# Designing a minibinder for molybdopterin synthase

The target is the catalytic subunit of a metazoan molybdopterin synthase.

Target sequence: MFKTYLNEFMLTLTKEKLDVETALKFVVLPTTGGTSIFVGTTRNNFQNRNVVTLFYEAYEPMAKSEMLKISLEAQKKFNVARICIMHRLGEVPIAESSIIIACSSEHRSNAINAVEFLINELKSKVPIWKKEIYAEGDFTWKENPEVFWKC

Starting binder: SKKKKEEERRIKKKYVKLAKDALKAFKEFLKERGVDAEELVKGMERAIELLEYSDTPGKRAENLALRFAKHVAEDMEEILKKQ

Predicted starting complex, target first:
């Protein structure tokens, strides 16, 4: 289990089940009026195949560093107060959460935009891969597409 | 398109090689200095394997490989500061 805290960031890579309430409690402050949260969960299908479970692996030293860098950039760019990024490693069963991203700010648009930015930056810069395990028993290692549309 | 998919594979192969070269340089650096970082090297080897095995498209593979090489350089700098 890995956790990195700055006063304003909670950045976590963990094999433990993710808890959205923890992210919410961390990011909300008396001065914040807007909170935005993204939760990515395991679906039972992908491209006409039946997914039984997902398995995530990260190159953790680089992943930790890149998560910090993108959080610093998001904070500056969108003037958010707090950021929480939690990504689960190992097995993530159907309907369980693989990722939670929460941002808080004085105004809701900053928080919403920061969450979208962080989703895209995680996909682009953070070395996390997922193994899709199918009903047939085979698997495929995939990039970590936290956004479900193609760019 | 088949042409675009082939170009993505070519880019990926190029940048997987870049990441492998960075790891080779790191291993040589460790040997020259008598530093034991076996777990870090195993992690780097695994990251390159996942980069190569996965369906990571060429653009993302390029980004990850370049950032990986930068992190390898930073690890070398950290080791030098401790010595």
């Amino acid at each position: 289990m890995f956790k990195t805290y700055l006063n304003e960031f909670m950045l976590t890579l963990t094999k433990e089940k993710l808890d959205v309430e923890t992210a919410l409690k961390f990011v909300v402050l008396p001065t914040t009026g807007g909170t935005s949260i993204f939760v990515g969960t395991t679906r039972n299908n992908f491209q006409n195949r039946n997914v039984v479970t997902l398995f995530y692996e990260a190159y953790e030293p680089m992943a930790k560093s890149e998560m910090l860098k993108i959080s610093l950039e998001a904070q500056k760019k969108f003037n958010v107060a707090r950021i929480c990024i939690m990504h689960r490693l190992g097995e993530v069963p159907i309907a369980e959460s693989s990722i939670i991203i929460a941002c808080s700010s004085e105004h809701r648009s900053n928080a919403i935009n920061a969450v979208e930015f962080l989703i895209n930056e995680l996909k682009s810069k953070v070395p996390i891969w997922k193994k899709e395990i199918y009903a047939e028993g085979d698997f495929t290692w995939k990039e970590n597409p936290e956004v479900f549309w193609k760019c | 398109s088949k042409k675009k998919k082939e170009e993505e594979r070519r880019i990926k192969k190029k940048y997987v090689k870049l990441a492998k070269d960075a790891l080779k340089a790191f291993k040589e650096f460790l040997k020259e200095r008598g530093v034991d970082a076996e777990e870090l090297v195993k992690g780097m080897e695994r990251a390159i394997e996942l980069l190569e095995y996965s369906d990571t498209p060429g653009k993302r593979a390029e980004n990850l490989a370049l950032r990986f090489a930068k992190h390898v350089a930073e690890d070398m700098e950290e080791i030098l500061k401790k010595q």

All structures and outcomes here are computed, so predictions rather than experiments settle each comparison.

## Trial 1

Problem: How does the binder fare with arginine in place of Ala47 in helix 2 and glutamate in place of Lys70 in helix 3?

Solution: It ranks far lower than the starting design, which remains the reference. Ala47 rests against target Tyr59, and Lys70 lies near the like-charged target Lys69. The variant cannot be placed reliably. Since glutamate should ease that repulsion, crowding by arginine is the likelier cause, though neither mutation is tested alone.

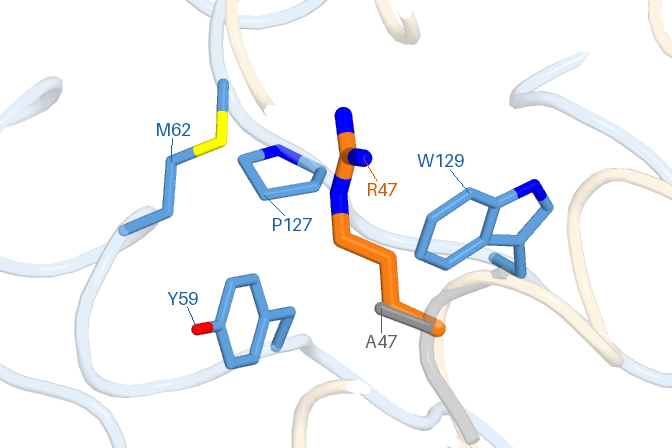
Arginine (orange) in place of Ala47 (gray), with target Tyr59, Met62, Pro127 and Trp129 in blue. The close-ups each come from a single predicted structure, whose polar contacts are dashed; the discussion ignores those that don't recur across predictions.

## Trial 2

Problem: What follows from leucine in place of Arg60 and tyrosine in place of His71, both in helix 3?

Solution: The pair comes out behind in the prediction. Leu60 trades target Lys123 for Ser124 and Trp149, while Tyr71 keeps histidine's partners and adds hydrogen bonds to target Ser65 and Lys69. Binder Asp55 loses its salt bridge to target Lys142, which may offset those gains.

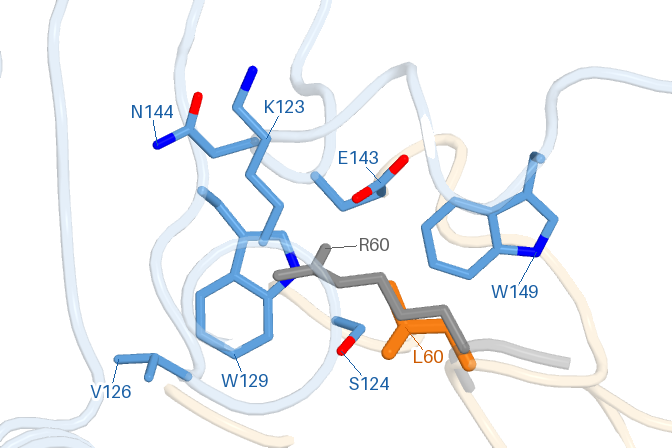
Leucine in place of Arg60, with target Lys123, Ser124, Glu143 and Trp149.

## Trial 3

Problem: What does leucine in place of Ala37 do in the loop before helix 2?

Solution: The result is expected to be a much weaker binder. Ala37 has no lasting contact with the target, yet the variant's position becomes uncertain. Contacts do not explain this; perhaps the larger side chain disturbs the binder's own fold.

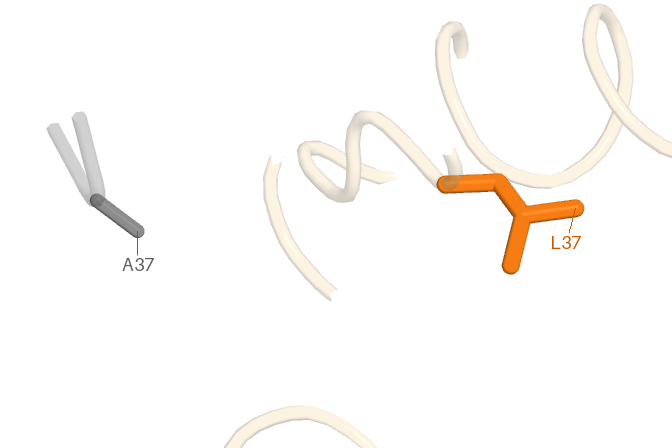
Leucine in place of Ala37, overlaid on the earlier pose, with no target residue near enough to draw.

## Trial 4

Problem: What happens with tyrosine in place of both Leu50 in helix 2 and Phe68 in helix 3?

Solution: The design falls far behind in the prediction. In the reference, Leu50 lies against target Glu57, Trp129 and Trp141, and Phe68 against target Tyr59 and Met62. No dependable complex emerges for the variant. Either largely nonpolar site may lack room or a partner for a hydroxyl.

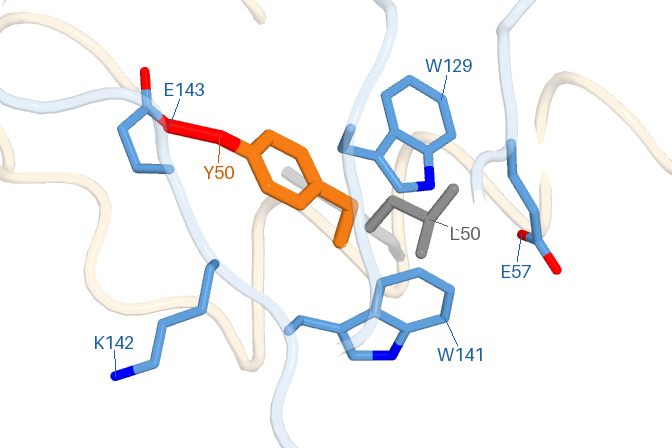
Tyrosine in place of Leu50, with target Glu57, Trp129 and Trp141.

## Trial 5

Problem: Suppose helix 2 takes leucine in place of Gly43 and lysine in place of Ala47?

Solution: This variant ranks much lower, with no clear placement on the target. Gly43 grazes target Tyr59, and Ala47 sits against it. Together with trial 1, this suggests that a long, charged side chain fits poorly at position 47, although Leu43 could also crowd the ring.

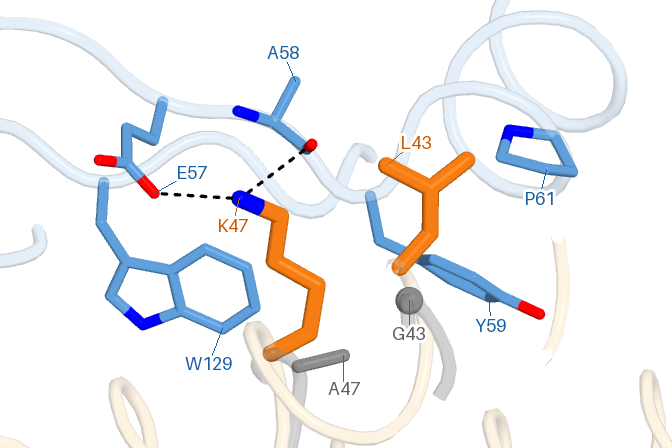
Leucine in place of Gly43 and lysine in place of Ala47, with target Glu57, Tyr59 and Trp129.

## Trial 6

Problem: What is the effect of aspartate in place of Pro57, in the loop before helix 3?

Solution: It comes out ahead in the prediction and becomes the reference. Pro57 touches target Glu143, whereas Asp57 has no regular partner. Binder residues 50, 54 and 55 let go of target Trp141; Arg46 and Leu50 now meet target Trp149, and Leu64 reaches target Trp129. Removing proline's backbone restraint may permit this rearrangement.

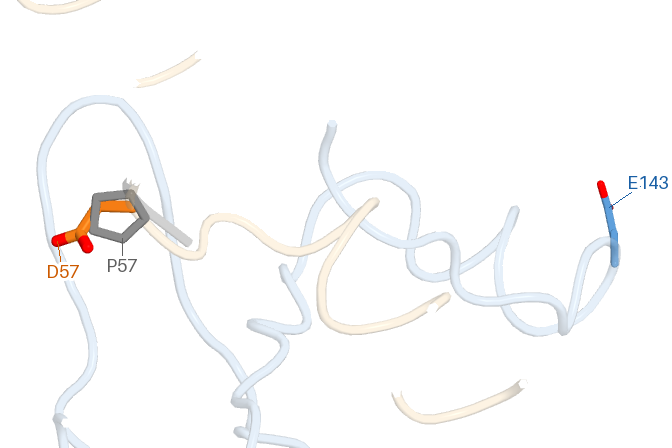
Aspartate in place of Pro57, with target Glu143.

## Trial 7

Problem: How do methionine in place of Arg46, isoleucine in place of Leu64 and tyrosine in place of Phe68 combine across helices 2 and 3?

Solution: A far weaker binder is expected. Met46 gives up the salt bridge to target Glu57 and the contact with target Trp149. Tyr68 loses target Met62, while Ile64 keeps leucine's partners. The missing charge pair is a plausible cost, but the three effects cannot be separated.

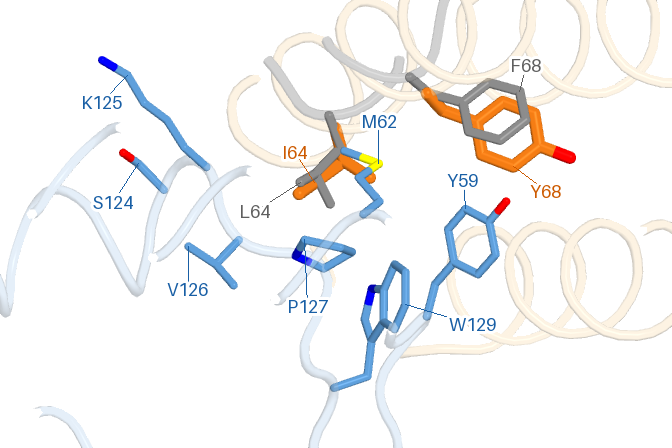
Isoleucine in place of Leu64 and tyrosine in place of Phe68, with target Tyr59, Met62, Pro127 and Trp129.

## Trial 8

Problem: What about glutamate in place of Met44, tyrosine in place of Arg67 and tryptophan in place of Phe68, on the same helices?

Solution: The combination ranks lower, and the binder shifts. Glu44 hydrogen-bonds to target Tyr59, but Trp68 only brushes that ring, and Tyr67 forfeits arginine's salt bridge to target Glu66. Binder Arg46 and Leu50 leave target Trp149. Added charge and bulk around Tyr59 may unseat the helices.

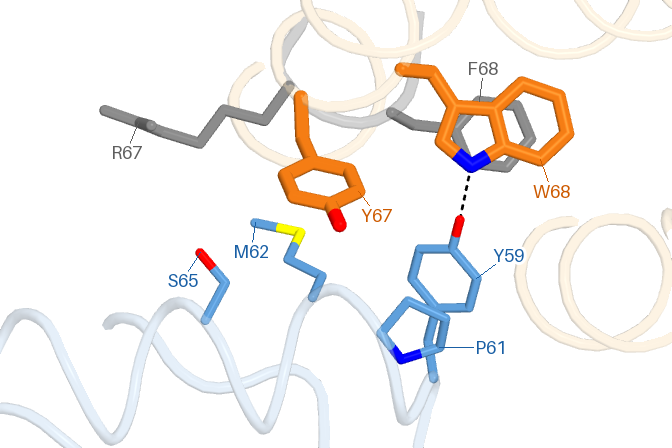
Tyrosine in place of Arg67 and tryptophan in place of Phe68, with the old binder overlaid on the new pose beside target Tyr59 and Met62.

## Trial 9

Problem: In and around the loop joining these helices, what comes of asparagine in place of Tyr53, serine in place of Asp57 and lysine in place of Glu62?

Solution: The prediction puts this design behind the reference. Asn53 loses tyrosine's faint contact with target residues 149 to 151, and binder Phe68 parts from target Met62. Positions 57 and 62 have no consistent target partner before or after, so the cost may be partly indirect.

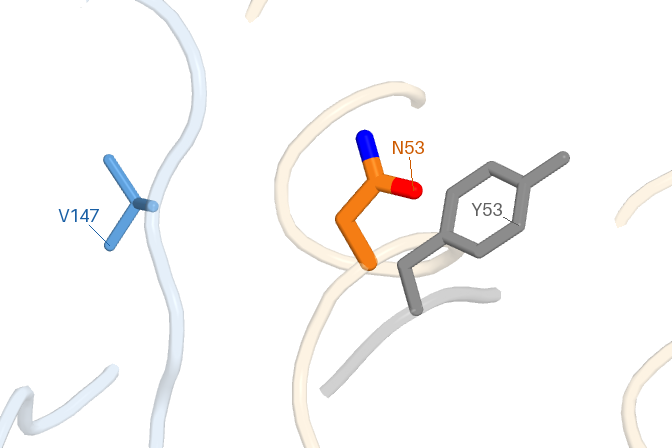
Asparagine in place of Tyr53, with target Val147.

## Trial 10

Problem: What results from methionine in place of Leu40 and alanine in place of Gly43 in helix 2, plus tyrosine in place of Leu64?

Solution: The variant ranks far lower. Leu64 nestles against target Lys125, Val126, Pro127 and Trp129, but Tyr64 meets target Met62 in a shifted pose. Binder Thr56 and Arg60 lose hydrogen bonds. Ala43 gains contact with target Tyr59 as Met40 leaves it. Tyrosine may be too large for leucine's site.

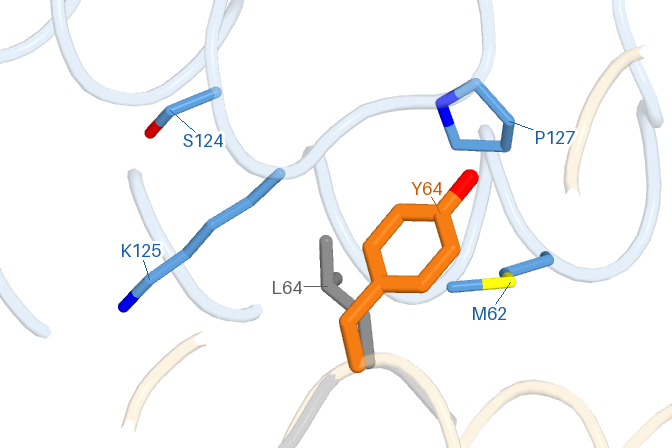
Tyrosine in place of Leu64, with the old binder overlaid on the new pose beside target Met62, Lys125 and Pro127.

## Trial 11

Problem: How does the design respond to aspartate in place of Arg60 and glycine in place of Arg67 in helix 3?

Solution: It is expected to be a stronger binder, and both mutations enter the reference. Asp60 exchanges arginine's hydrogen bonds to the target backbone for a salt bridge with target Lys123. Gly67 loses the bridge to target Glu66 but removes a positive charge beside target Lys125. Binder Asp55 also gains a salt bridge to target Lys150. Less positive charge probably suits this lysine-rich surface, though neither mutation can take sole credit.

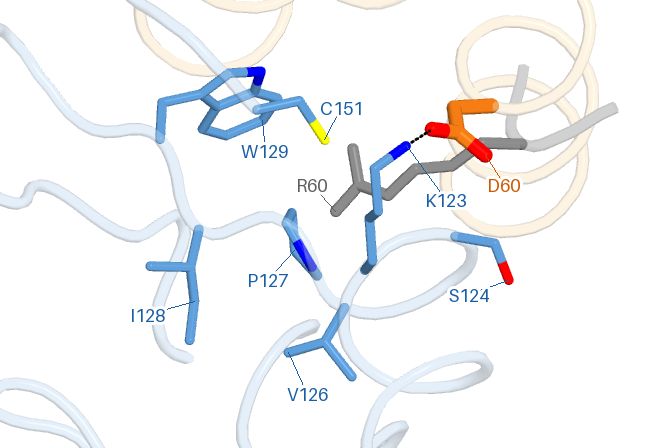
Aspartate in place of Arg60, with target Lys123, Ser124 and Val126.

## Trial 12

Problem: What changes with lysine in place of Glu38 in helix 2 and alanine in place of Lys81 in helix 3?

Solution: The design ranks about level, so the reference stays. Neither position engages the target before or after. Binder Thr56 loses contact with target Cys151, apparently at little cost.

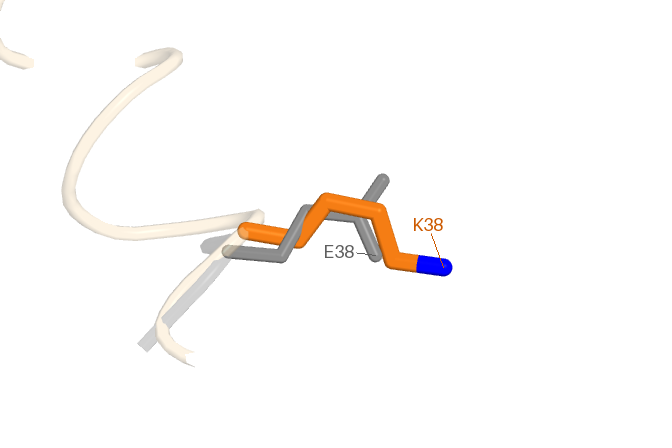
Lysine in place of Glu38, with no target residue close enough to show.

## Trial 13

Problem: What does glutamate in place of Lys5 do in helix 1?

Solution: The prediction is essentially unchanged, and the mutation is not kept. Neither side chain holds a contact with the target, which probably explains why reversing the charge matters so little.

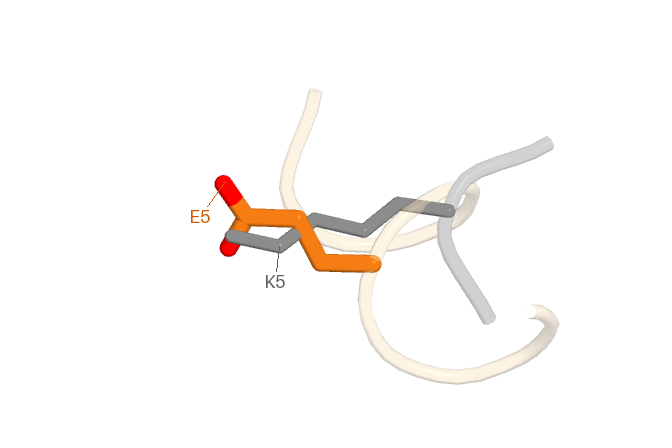
Glutamate in place of Lys5, with no target residue within drawing range.

## Trial 14

Problem: How does the binder fare with leucine in place of loop residue Ser54 and isoleucine in place of Leu64?

Solution: It comes out far behind in the prediction, without a trustworthy pose. In the reference, Ser54 touches target Trp149, and Leu64 covers target residues 125 to 127. Extra bulk could crowd the loop, or isoleucine's branch near the backbone could suit helix 3 poorly.

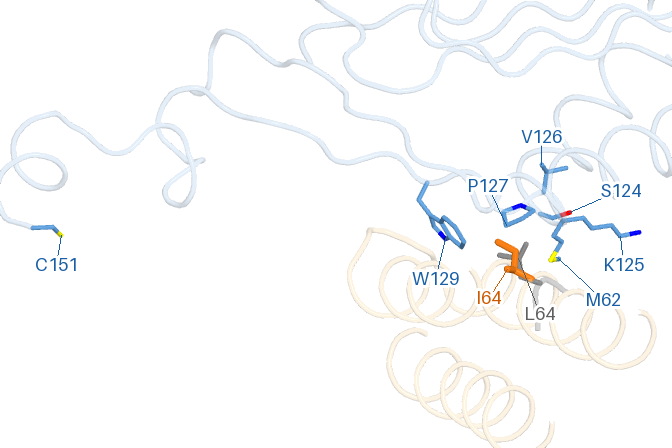
Isoleucine in place of Leu64, with target Lys125, Val126 and Pro127.

## Trial 15

Problem: What if the same positions take alanine in place of Ser54 and tyrosine in place of Leu64?

Solution: This pair also ranks far lower. Tyr64 touches more of the target and hydrogen-bonds to the backbone of target Lys123. However, binder Ala54 and Leu50 lose target Trp149, and Asp55 loses target Lys150. The ring's new contacts may come at the loop's expense, though alanine could contribute too.

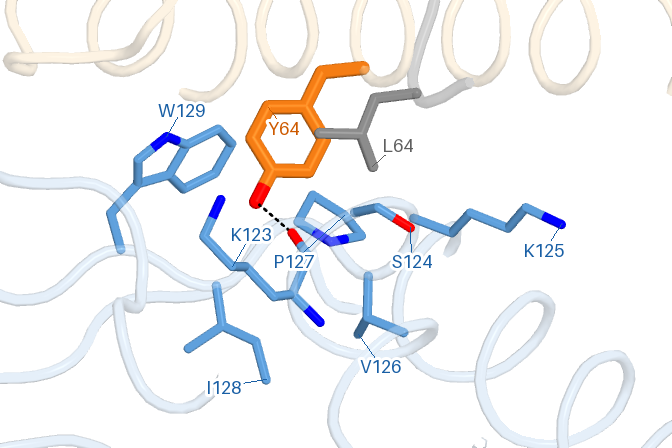
Tyrosine in place of Leu64, with target residues Lys123 through Trp129.

## Trial 16

Problem: What is the effect of serine in place of Gly43 in helix 2?

Solution: The two designs come out roughly even, and the reference keeps glycine. Serine settles against target Tyr59, which glycine only skims. A small side chain seems to fit here without adding a predicted benefit.

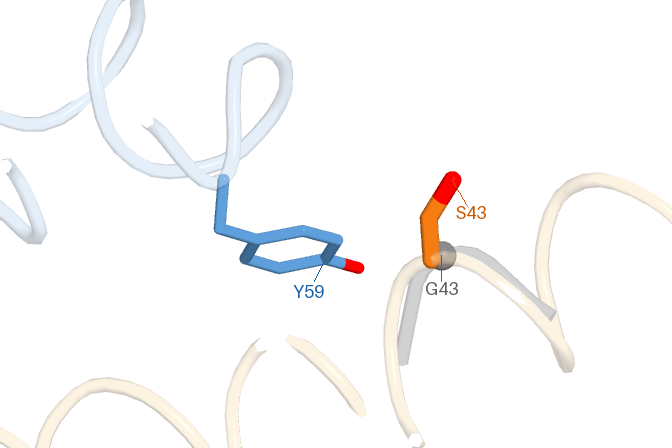
Serine in place of Gly43, with target Tyr59.

## Trial 17

Problem: What follows from asparagine in place of Asp55 in the loop and leucine in place of Phe68 in helix 3?

Solution: The variant is expected to bind much more weakly. Asn55 keeps the backbone hydrogen bond to target Trp149 but loses the salt bridge to target Lys150 and the hydrogen bond to target Cys151. Leu68 retains target Tyr59 and adds Met62. The lost charge is the more visible explanation, although losing the aromatic ring may also matter.

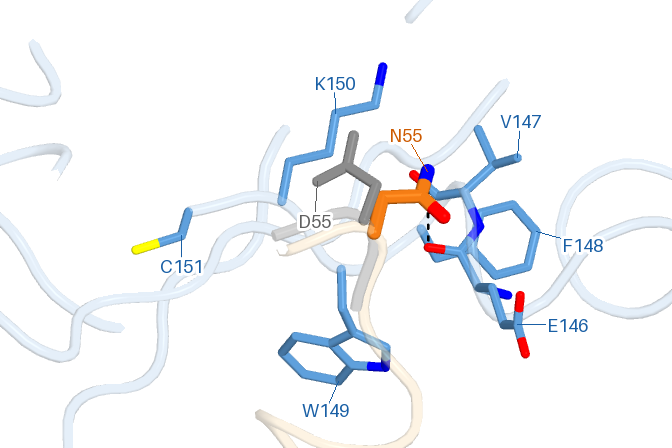
Asparagine in place of Asp55, with target Trp149, Lys150 and Cys151.

## Trial 18

Problem: What happens with lysine in place of Glu38 in helix 2, plus glutamate in place of Lys59 and leucine in place of Asp75 in helix 3?

Solution: The design ranks higher and becomes the reference. Lys38 and Glu59 form no stable target contacts, while Leu75 lightly touches target Tyr59. Binder Leu40, Ala47 and Phe68 gain packing against target Tyr59, Trp129 and Met62, respectively. A more nonpolar rim around Tyr59 may help, as may the charge reversal at position 59. Lys38 seems a less likely cause, given trial 12.

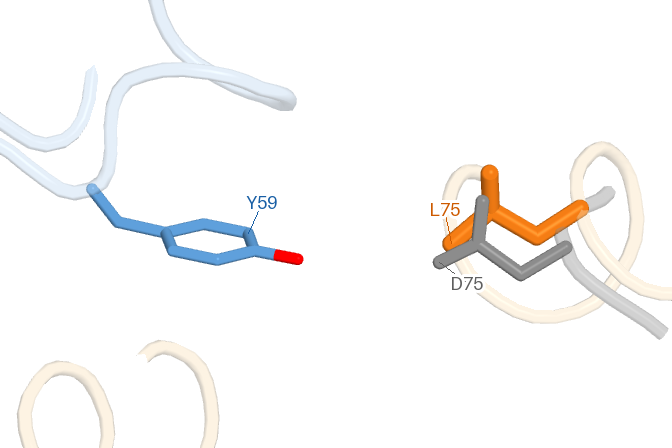
Leucine in place of Asp75, with target Tyr59.

## What this target wants

The best design comes from trial 18 and ranks far higher than the start. It carries the new residues Lys38, Asp57, Glu59, Asp60, Gly67 and Leu75.

Final binder: SKKKKEEERRIKKKYVKLAKDALKAFKEFLKERGVDAKELVKGMERAIELLEYSDTDGEDAENLALGFAKHVAELMEEILKKQ

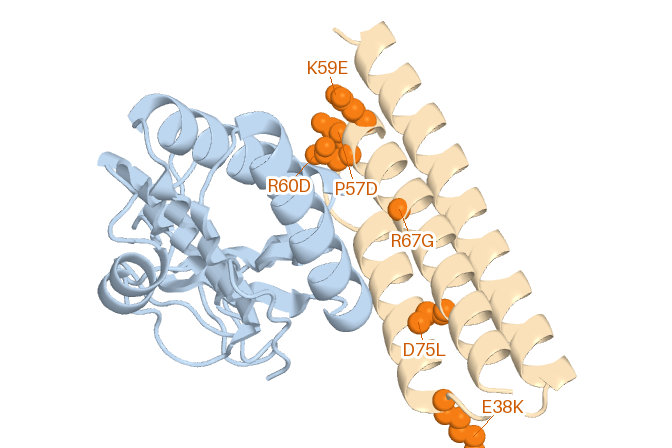
The final complex, with the target pale blue, the binder pale orange and side chains that differ from the start as orange spheres.

The predictions favor a nonpolar face on helices 2 and 3. Binder Leu40, Met44, Ala47 and Phe68 surround target Tyr59, to which binder His71 adds a hydrogen bond. Leu50 meets target Trp129 and Trp149, and Leu64 fits against target residues 125 to 127.

Around that face they favor complementary charges: binder Arg46 with target Glu57, and binder Asp55, Asp60 and Glu74 with target Lys150, Lys123 and Lys69, respectively. In the binder's loop, aspartate is preferred to proline at position 57, while the small, polar Ser54 and Thr56 contact target Trp149 and Trp129.

The predictions argue against leucine at binder position 37. They also disfavor designs with long, charged residues at 47, replacements for Leu50, Ser54, Leu64 or Phe68, or neutral residues at 46 or 55, although those cautions all rest on combined mutations.